Target, UPF0235 protein Slip_0824 from Syntrophothermus (possibly a single domain of it): MNIQETERGIRFEVRVLPRASKNEVIGEVEGAVKIKLTAAPLEGEANQALISFLAKISGVARKNVTIIKGETSRHKLVEITGIDKTEFLKRTGLPG

Starting binder, a nanobody (VHH): EVQLVESGGGLVQAGGSLRLSCVASGIISSSSAMAWYRQPPGNERDWVATIGPRGTFYADSVKGRFTVSRDNAKNTLYLQMNSLEPEDTATYYCWDLSTAIWGQGTLVTVSS

This is the structural model for those sequences.
């Protein structure tokens, strides 16, 4: 999984599969986390669902999760502040 | 669908032990990470321990006292808590990475 450390936290790519039956991490592909969301593919609803989901799995507040690029795309760059790479991988169990 | 149900919480004296269980209904991949979190009264959820393909990991505050384990045949995640301290008082939640589902929690109260 390709995780960039920054001064404020971490950045990584997410591939969103919208209109799923449930929210779910379904794996890693080409260094990005693949996530199913129940929300529609566009609009703020899907982005809010992704932010909430990532905050939950990271153990951080929602305000710490930001979509840096790809707000209207299923290929998104996400930043999570208040956590470093090592701690994120420990908490989530995602492959490093 | 998948639900997680925690049990085993209760009131225990400092220095005591408890074992928490989290039973999953439905299919959870044996390769998915599962974790324990806790929410002390009036505070945010804090990570406690994770078991997954990369091994087991613990928060510094519980290392050496808590042990996470998993019985895939029973779809059950365990947390063995030894040498409990009043600061361990919290609602303990089970969490599954692949579904991002939380249980409803089980309350642990450690009295001095």
């Amino acid at each position: 999984m390709n995780i960039q450390e920054t001064e404020r936290g971490i950045r990584f790519e997410v591939r969103v599969l919208p209109r799923a039956s449930k929210n779910e991490v379904i794996g890693e592909v080409e260094g990005a986390v693949k996530i199913k969301l129940t929300a529609a593919p566009l609009e703020g609803e899907a982005n809010q669902a992704l932010i909430s989901f990532l905050a939950k799995i990271s153990g951080v507040a929602r305000k710490n999760v930001t979509i840096i690029k790809g707000e209207t795309s299923r290929h998104k760059l996400v930043e999570i502040t208040g956590i470093d790479k090592t701690e994120f991988l420990k908490r989530t169990g995602l492959p490093g | 669908e998948v639900q997680l149900v925690e049990s085993g919480g209760g009131l225990v004296q400092a220095g005591g032990s408890l074992r928490l269980s989290c039973v999953a209904s439905g299919i959870i991949s044996s390769s998915s990470a599962m974790a324990w979190y806790r929410q002390p009264p009036g505070n945010e959820r804090d990570w406690v321990a994770t078991i997954g393909p990369r091994g087991t990991f613990y928060a510094d505050s519980v290392k050496g006292r808590f042990t996470v384990s998993r019985d895939n045949a029973k779809n059950t995640l365990y947390l063995q808590m030894n040498s409990l301290e009043p600061e361990d008082t919290a609602t303990y939640y089970c969490w599954d990475l692949s579904t991002a589902i939380w249980g409803q929690g089980t309350l642990v109260t450690v009295s001095s």

The target site comprised helix residues Phe53, Lys56, Ile57, Ser58, Glu87, Lys90, Arg91 and Thr92, strand residues Glu24 and Val25, and loop residues Asn23, Gly59, Gly93 and Leu94. Numbering ran sequentially along each chain, without an antibody scheme. All structures and outcomes here were computed, and none was measured. Each mutant was compared with the baseline, the best design up to that point. The first baseline was the starting nanobody, which the model could not place reliably on the target.

As for S98D, the binder ended up with worse predicted binding. The change replaced a small hydroxyl side chain in CDR3 with a negative charge. Neither version had a dependable position on the target, so contacts could not explain the result.

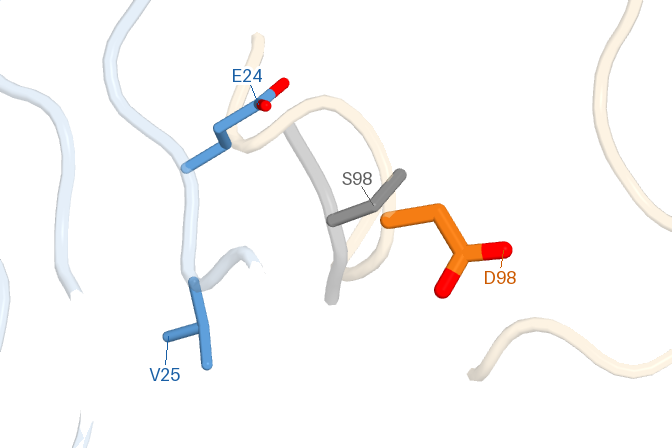
S98D near target Glu24 and Val25, with the old side chain in gray, the new one in orange and target residues in blue. The close-ups each come from a single predicted structure, whose polar contacts are dashed; the discussion ignores those that don't recur across predictions.

Mutant S98N against the baseline: predicted worse. Asparagine was about the size of aspartate but neutral, which suggested that charge alone did not explain the previous loss. The pose stayed uncertain.

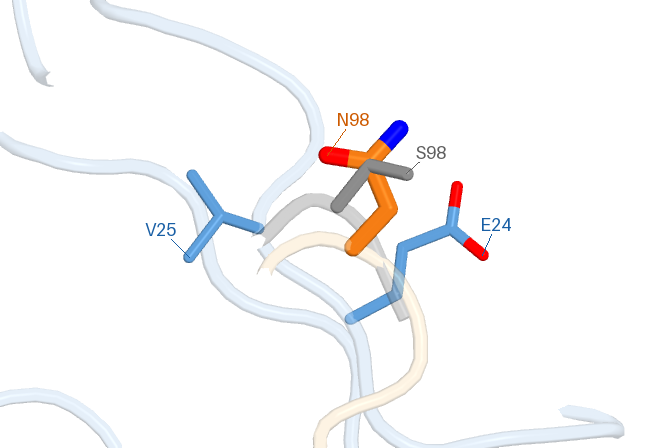
S98N with target Glu24 and Val25.

From what the model said, A33I likely diminished binding. A branched hydrophobic side chain replaced a methyl group in CDR1, and no trustworthy interface appeared.

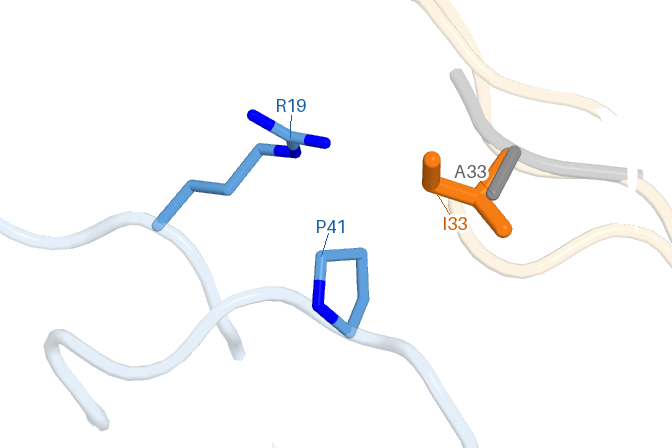
A33I with target Arg19 and Pro41, the old binder overlaid on the new pose.

With L97F, the binder was expected to bind worse. This CDR3 position stayed hydrophobic but became larger and aromatic. The complex was too uncertain to show what either side chain touched.

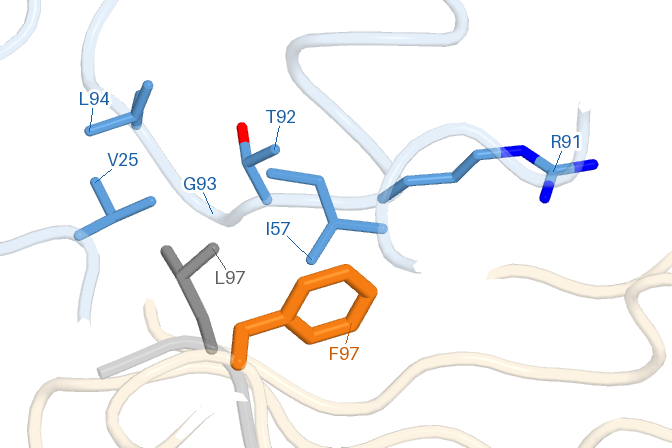
L97F with target Val25, Ile57 and Arg91 through Leu94.

Mutant F57Y versus the baseline: worse, by prediction. Adding a hydroxyl to this CDR2 ring offered a possible hydrogen bond, but the nanobody still found no definite seat.

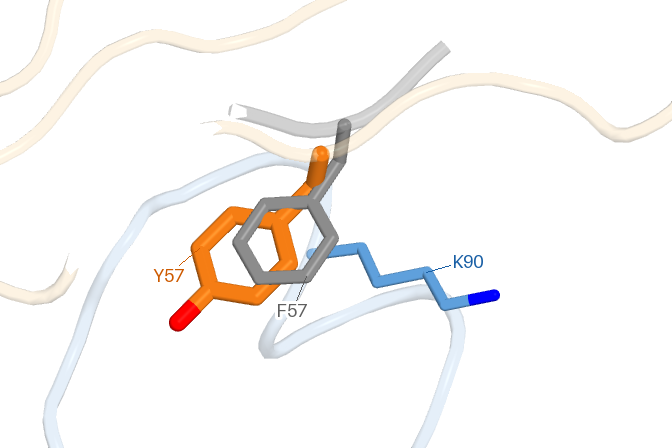
F57Y with target Lys90.

According to the model, L97G likely weakened binding. Glycine removed the side chain and would be expected to loosen CDR3, though there were no reliable contacts against which to check that explanation.

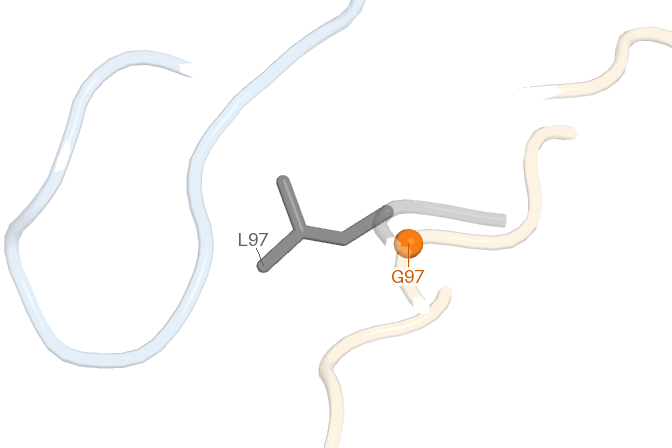
L97G, the old binder overlaid on the new pose, with no target residue near enough to draw.

As for A33Q/A35E/S98R, predicted binding ended up worse. Three small side chains in CDR1 and CDR3 became long polar ones, two of them charged. Placement remained unresolved, and no single change could be blamed.

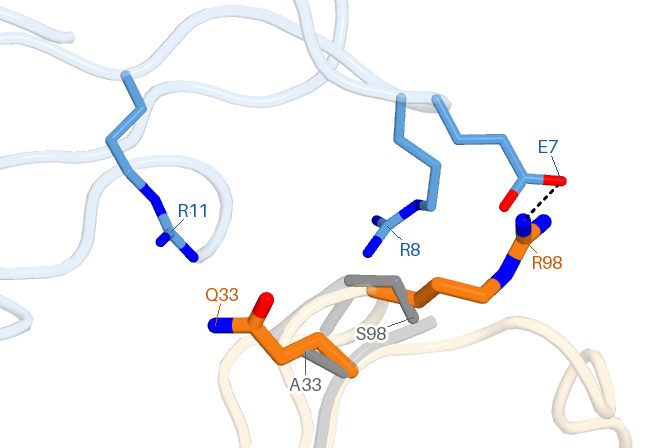
S98R and A33Q with target Glu7, Arg8 and Arg11, the old binder overlaid on the new pose.

Mutant A100Q against the baseline: computed to be worse. A longer amide replaced a methyl group in CDR3, with no well-defined interface before or after.

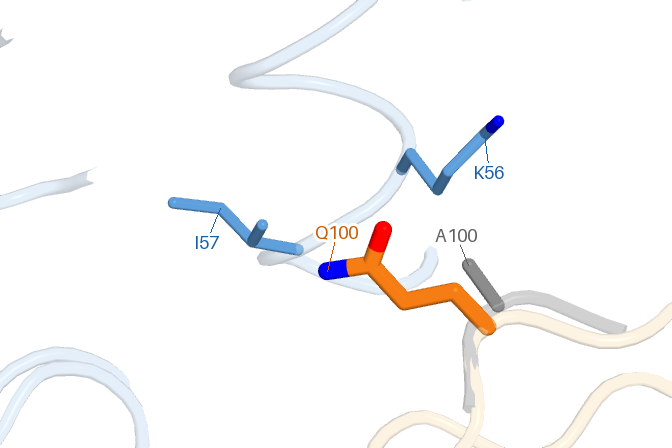
A100Q with target Lys56 and Ile57, the old binder overlaid on the new pose.

The model indicated that L97Y likely reduced binding. Like phenylalanine, tyrosine put a ring in place of the CDR3 leucine, and it too left the pose in doubt. The starting sequence remained the baseline.

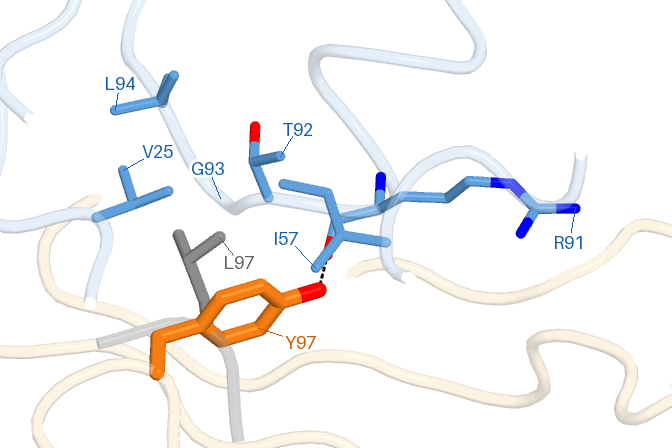
L97Y with target Val25, Ile57 and Arg91 through Leu94.

With R54V, the binder ended up with better predicted binding. The model now placed the nanobody with confidence, and Val54 in CDR2 packed against target Pro95. A compact hydrophobic side chain suited the proline ring and may have helped settle the pose, although Arg54 had offered no reliable contacts for comparison. This mutant became the baseline.

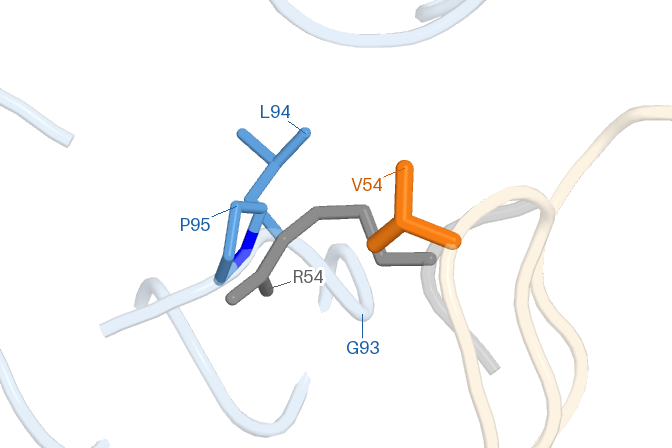
R54V with target Gly93, Leu94 and Pro95, the old binder overlaid on the new pose.

Mutant G52T/G55Y/F57N versus the baseline: predicted better. In CDR2, neither glycine had held a steady contact, and Phe57 had only grazed target Gly93. Now Thr52 and Tyr55 both packed against Gly93, and Tyr55 hydrogen-bonded to the backbone of target Gly93 and Leu94. Asn57 had no persistent partner. With no side chain in the way, Gly93 plausibly allowed close approach to the target's backbone, but credit could not be divided among the changes. All three entered the baseline.

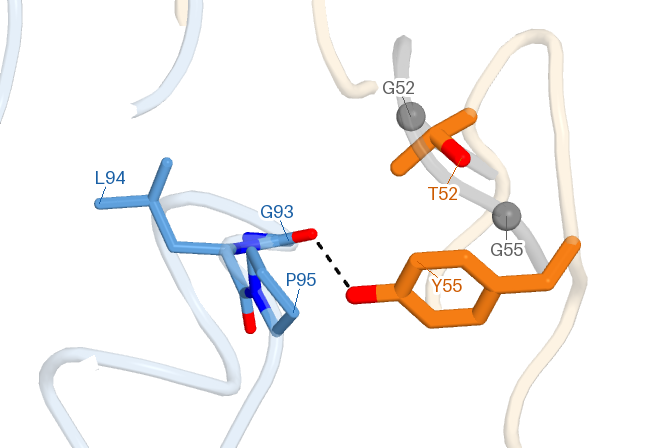
G55Y and G52T with target Gly93, Leu94 and Pro95.

From what the model said, S29G/S31Y/L97F likely diminished binding greatly. In the baseline, CDR1 Ser29 had hydrogen-bonded to target Glu24, Ser31 had brushed the same residue, and Leu97 had nestled against target Val25, Ile57 and Thr92. The mutant lost its defined pose. Removing a hydroxyl, adding bulk beside Glu24 or crowding the leucine's patch could each have contributed.

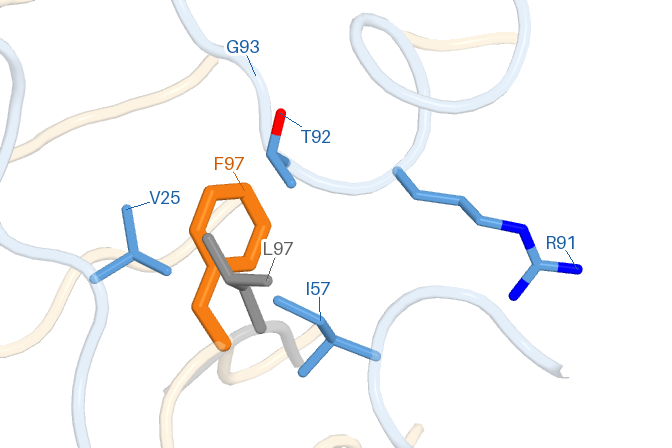
L97F, from S29G/S31Y/L97F, with target Val25, Ile57 and Arg91 through Gly93.

As for L97N, the binder was predicted to bind far worse. This single change abolished reliable placement, and with it the packing against target Val25, Ile57 and Thr92. Asparagine was close to leucine in size but polar, a poor match for that largely nonpolar patch. Together with the earlier glycine and aromatic mutants, it suggested a need for a medium-sized aliphatic side chain.

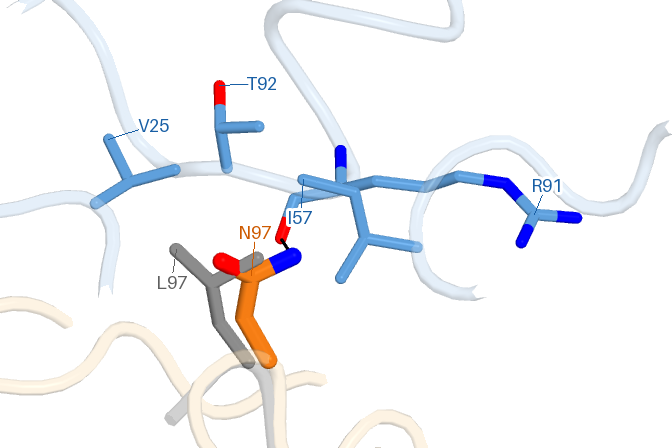
L97N with target Val25, Ile57, Arg91 and Thr92.

Mutant W95I against the baseline: far worse, by prediction. Trp95 in CDR3 had packed against target Ile57 and hydrogen-bonded to the backbone of target Arg91. Isoleucine had less surface and no side-chain donor, and the model could no longer position the binder. This baseline appeared to depend on the tryptophan.

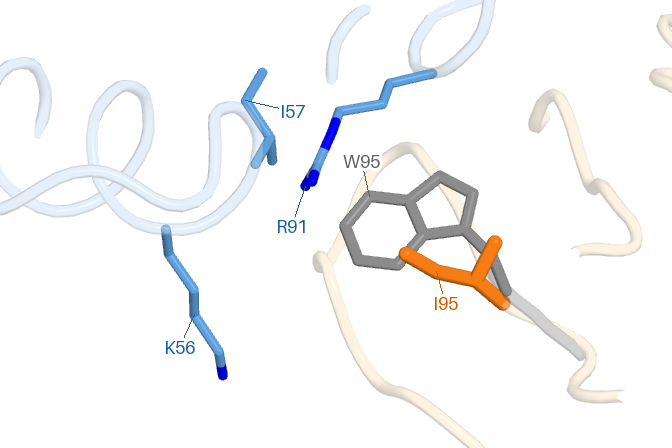
W95I with target Lys56, Ile57 and Arg91, the mutant overlaid on the earlier pose.

According to the model, S31T likely had little effect on binding. Serine and threonine alike made only glancing contact with target Glu24, so the extra methyl seemed to have little to gain or disturb. The baseline kept Ser31.

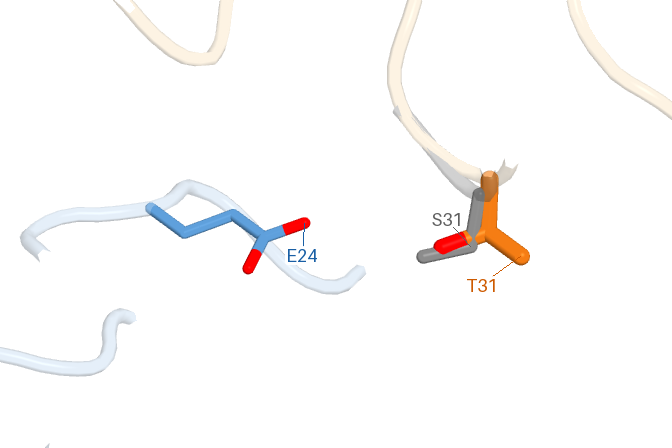
S31T with target Glu24.

With S29N, predicted binding ended up about as before. The asparagine amide took over the serine's hydrogen bond to target Glu24, suggesting that either small donor could serve the carboxylate. The change was not carried forward.

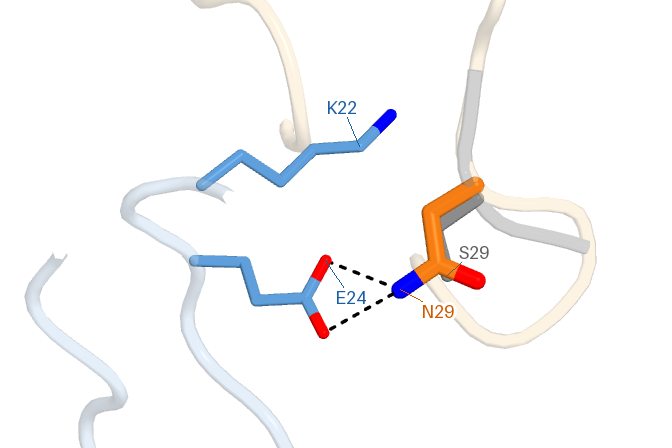
S29N with target Lys22 and Glu24.

Mutant V54R versus the baseline: predicted better. This restored the original CDR2 residue. In the remodelled loop, Val54 no longer had a steady target contact, and Arg54 made none either, so direct contacts did not explain the gain. The preference at this position apparently depended on the surrounding sequence. The baseline took back Arg54.

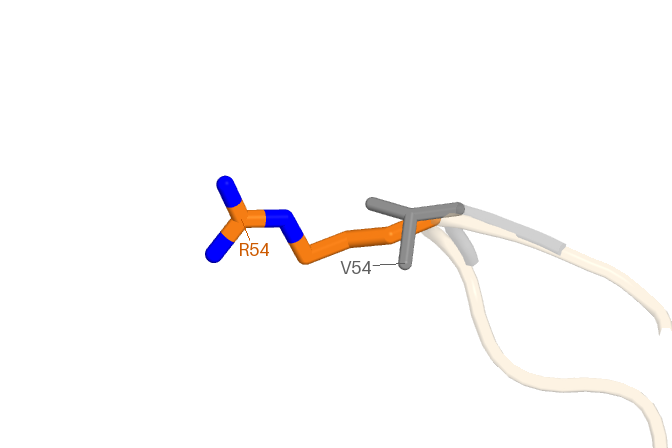
V54R, with no target residue near enough to draw.

The model indicated that S31G/Y55W/L97P likely weakened binding severely. In the current baseline, Ser31 hydrogen-bonded to target Glu24, Tyr55 bonded to the backbone of target Gly93 and Leu94, and Leu97 lay against target Val25, Ile57 and Thr92. The mutant had no credible pose. It lacked both hydroxyls and carried a backbone-restricting proline in CDR3, so the damage could not be traced to one change.

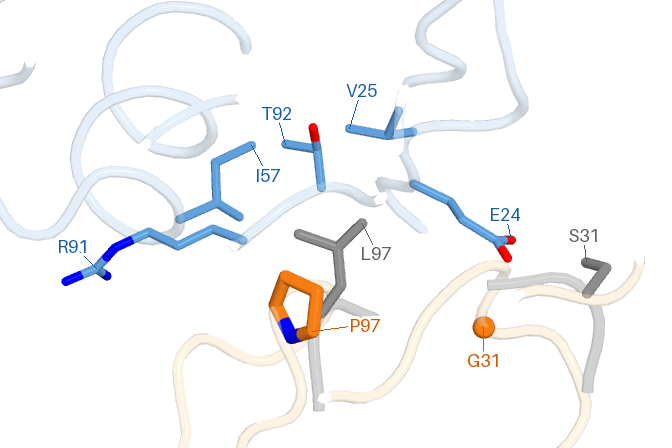
L97P and S31G with target Glu24, Val25, Ile57, Arg91 and Thr92, the mutant overlaid on the earlier pose.

As for W95I, tried on the baseline that now carried Arg54, the binder ended up with better predicted binding. Trp95 had packed against target Ile57 and Arg91 and hydrogen-bonded to the Arg91 backbone. Ile95 instead packed against target Lys56 and Ile57, and the pose shifted. Framework Tyr37 traded its hydrogen bond with target Glu87 for packing and a backbone hydrogen bond at target Gly59, while framework Trp47 gained packing against target Arg91. The bond from Ser29 to target Glu24 and the packing of Thr52 on target Gly93 were lost.

The smaller side chain may have let the framework settle into this new fit. Yet the same change had been strongly unfavorable alongside Val54, and the contacts did not reveal how position 54 tipped the balance. This mutant became the baseline.

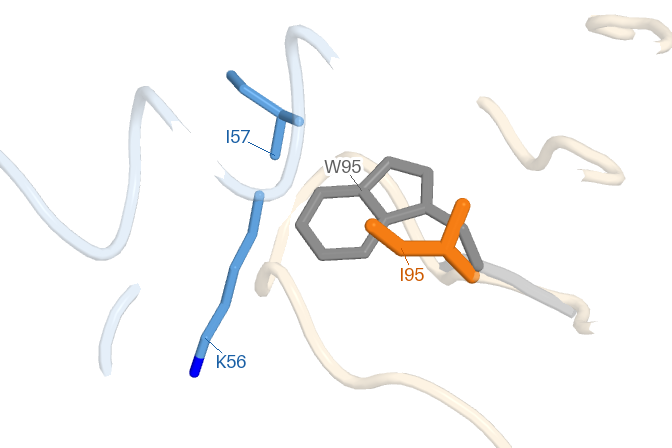
W95I with target Lys56 and Ile57, the old binder overlaid on the new pose.

The best design overall was G52T/G55Y/F57N/W95I, with Arg54 as in the starting sequence. It was predicted to bind far better than the starting nanobody, and its interface was modelled with confidence.

Final binder: EVQLVESGGGLVQAGGSLRLSCVASGIISSSSAMAWYRQPPGNERDWVATITPRYTNYADSVKGRFTVSRDNAKNTLYLQMNSLEPEDTATYYCIDLSTAIWGQGTLVTVSS

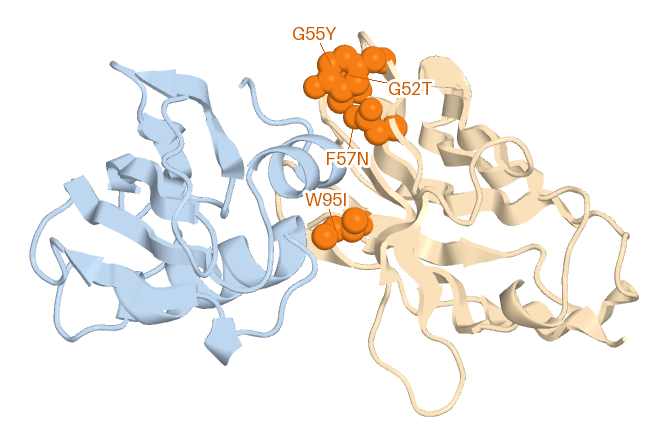
The whole final complex, with the target in pale blue, the binder in pale orange and side chains that differ from the start as orange spheres.

For this target, the predictions favored a nonpolar CDR3 surface centered on target Ile57. Binder Leu97 packed against Ile57 and Thr92, and Ile95 against Lys56 and Ile57. Binder Ala100 met target Phe53 and Lys56, and framework Trp102 also lay against Lys56, whose long aliphatic stem could suit such partners.

Around that core, the predictions favored neutral polar groups and aromatic side chains that reached the target's backbone. Binder Tyr37 bonded to Gly59, Thr50 to Lys90 and Arg91, and Asn57, initially without a partner, to Lys90. Binder Trp47 packed along Lys90 and Arg91, and Ser98 formed a backbone-to-backbone hydrogen bond with target Val25. Tyr37, Trp47, Thr50 and Trp102 were never varied, so their importance was inferred from contacts alone. The earlier contacts of CDR1 with target Glu24, and of Thr52 and Tyr55 with the target's Gly93 loop, did not feature in the final interface.

The predictions argued most clearly against replacing Leu97, where polar, aromatic and glycine substitutions all fared worse. They also leaned toward keeping Ala33, Ser98 and Ala100, although those were tested only while the pose was uncertain. At position 95 they favored tryptophan alongside Val54 and isoleucine alongside Arg54, so the two positions were best chosen together, with isoleucine and arginine the preferred pair.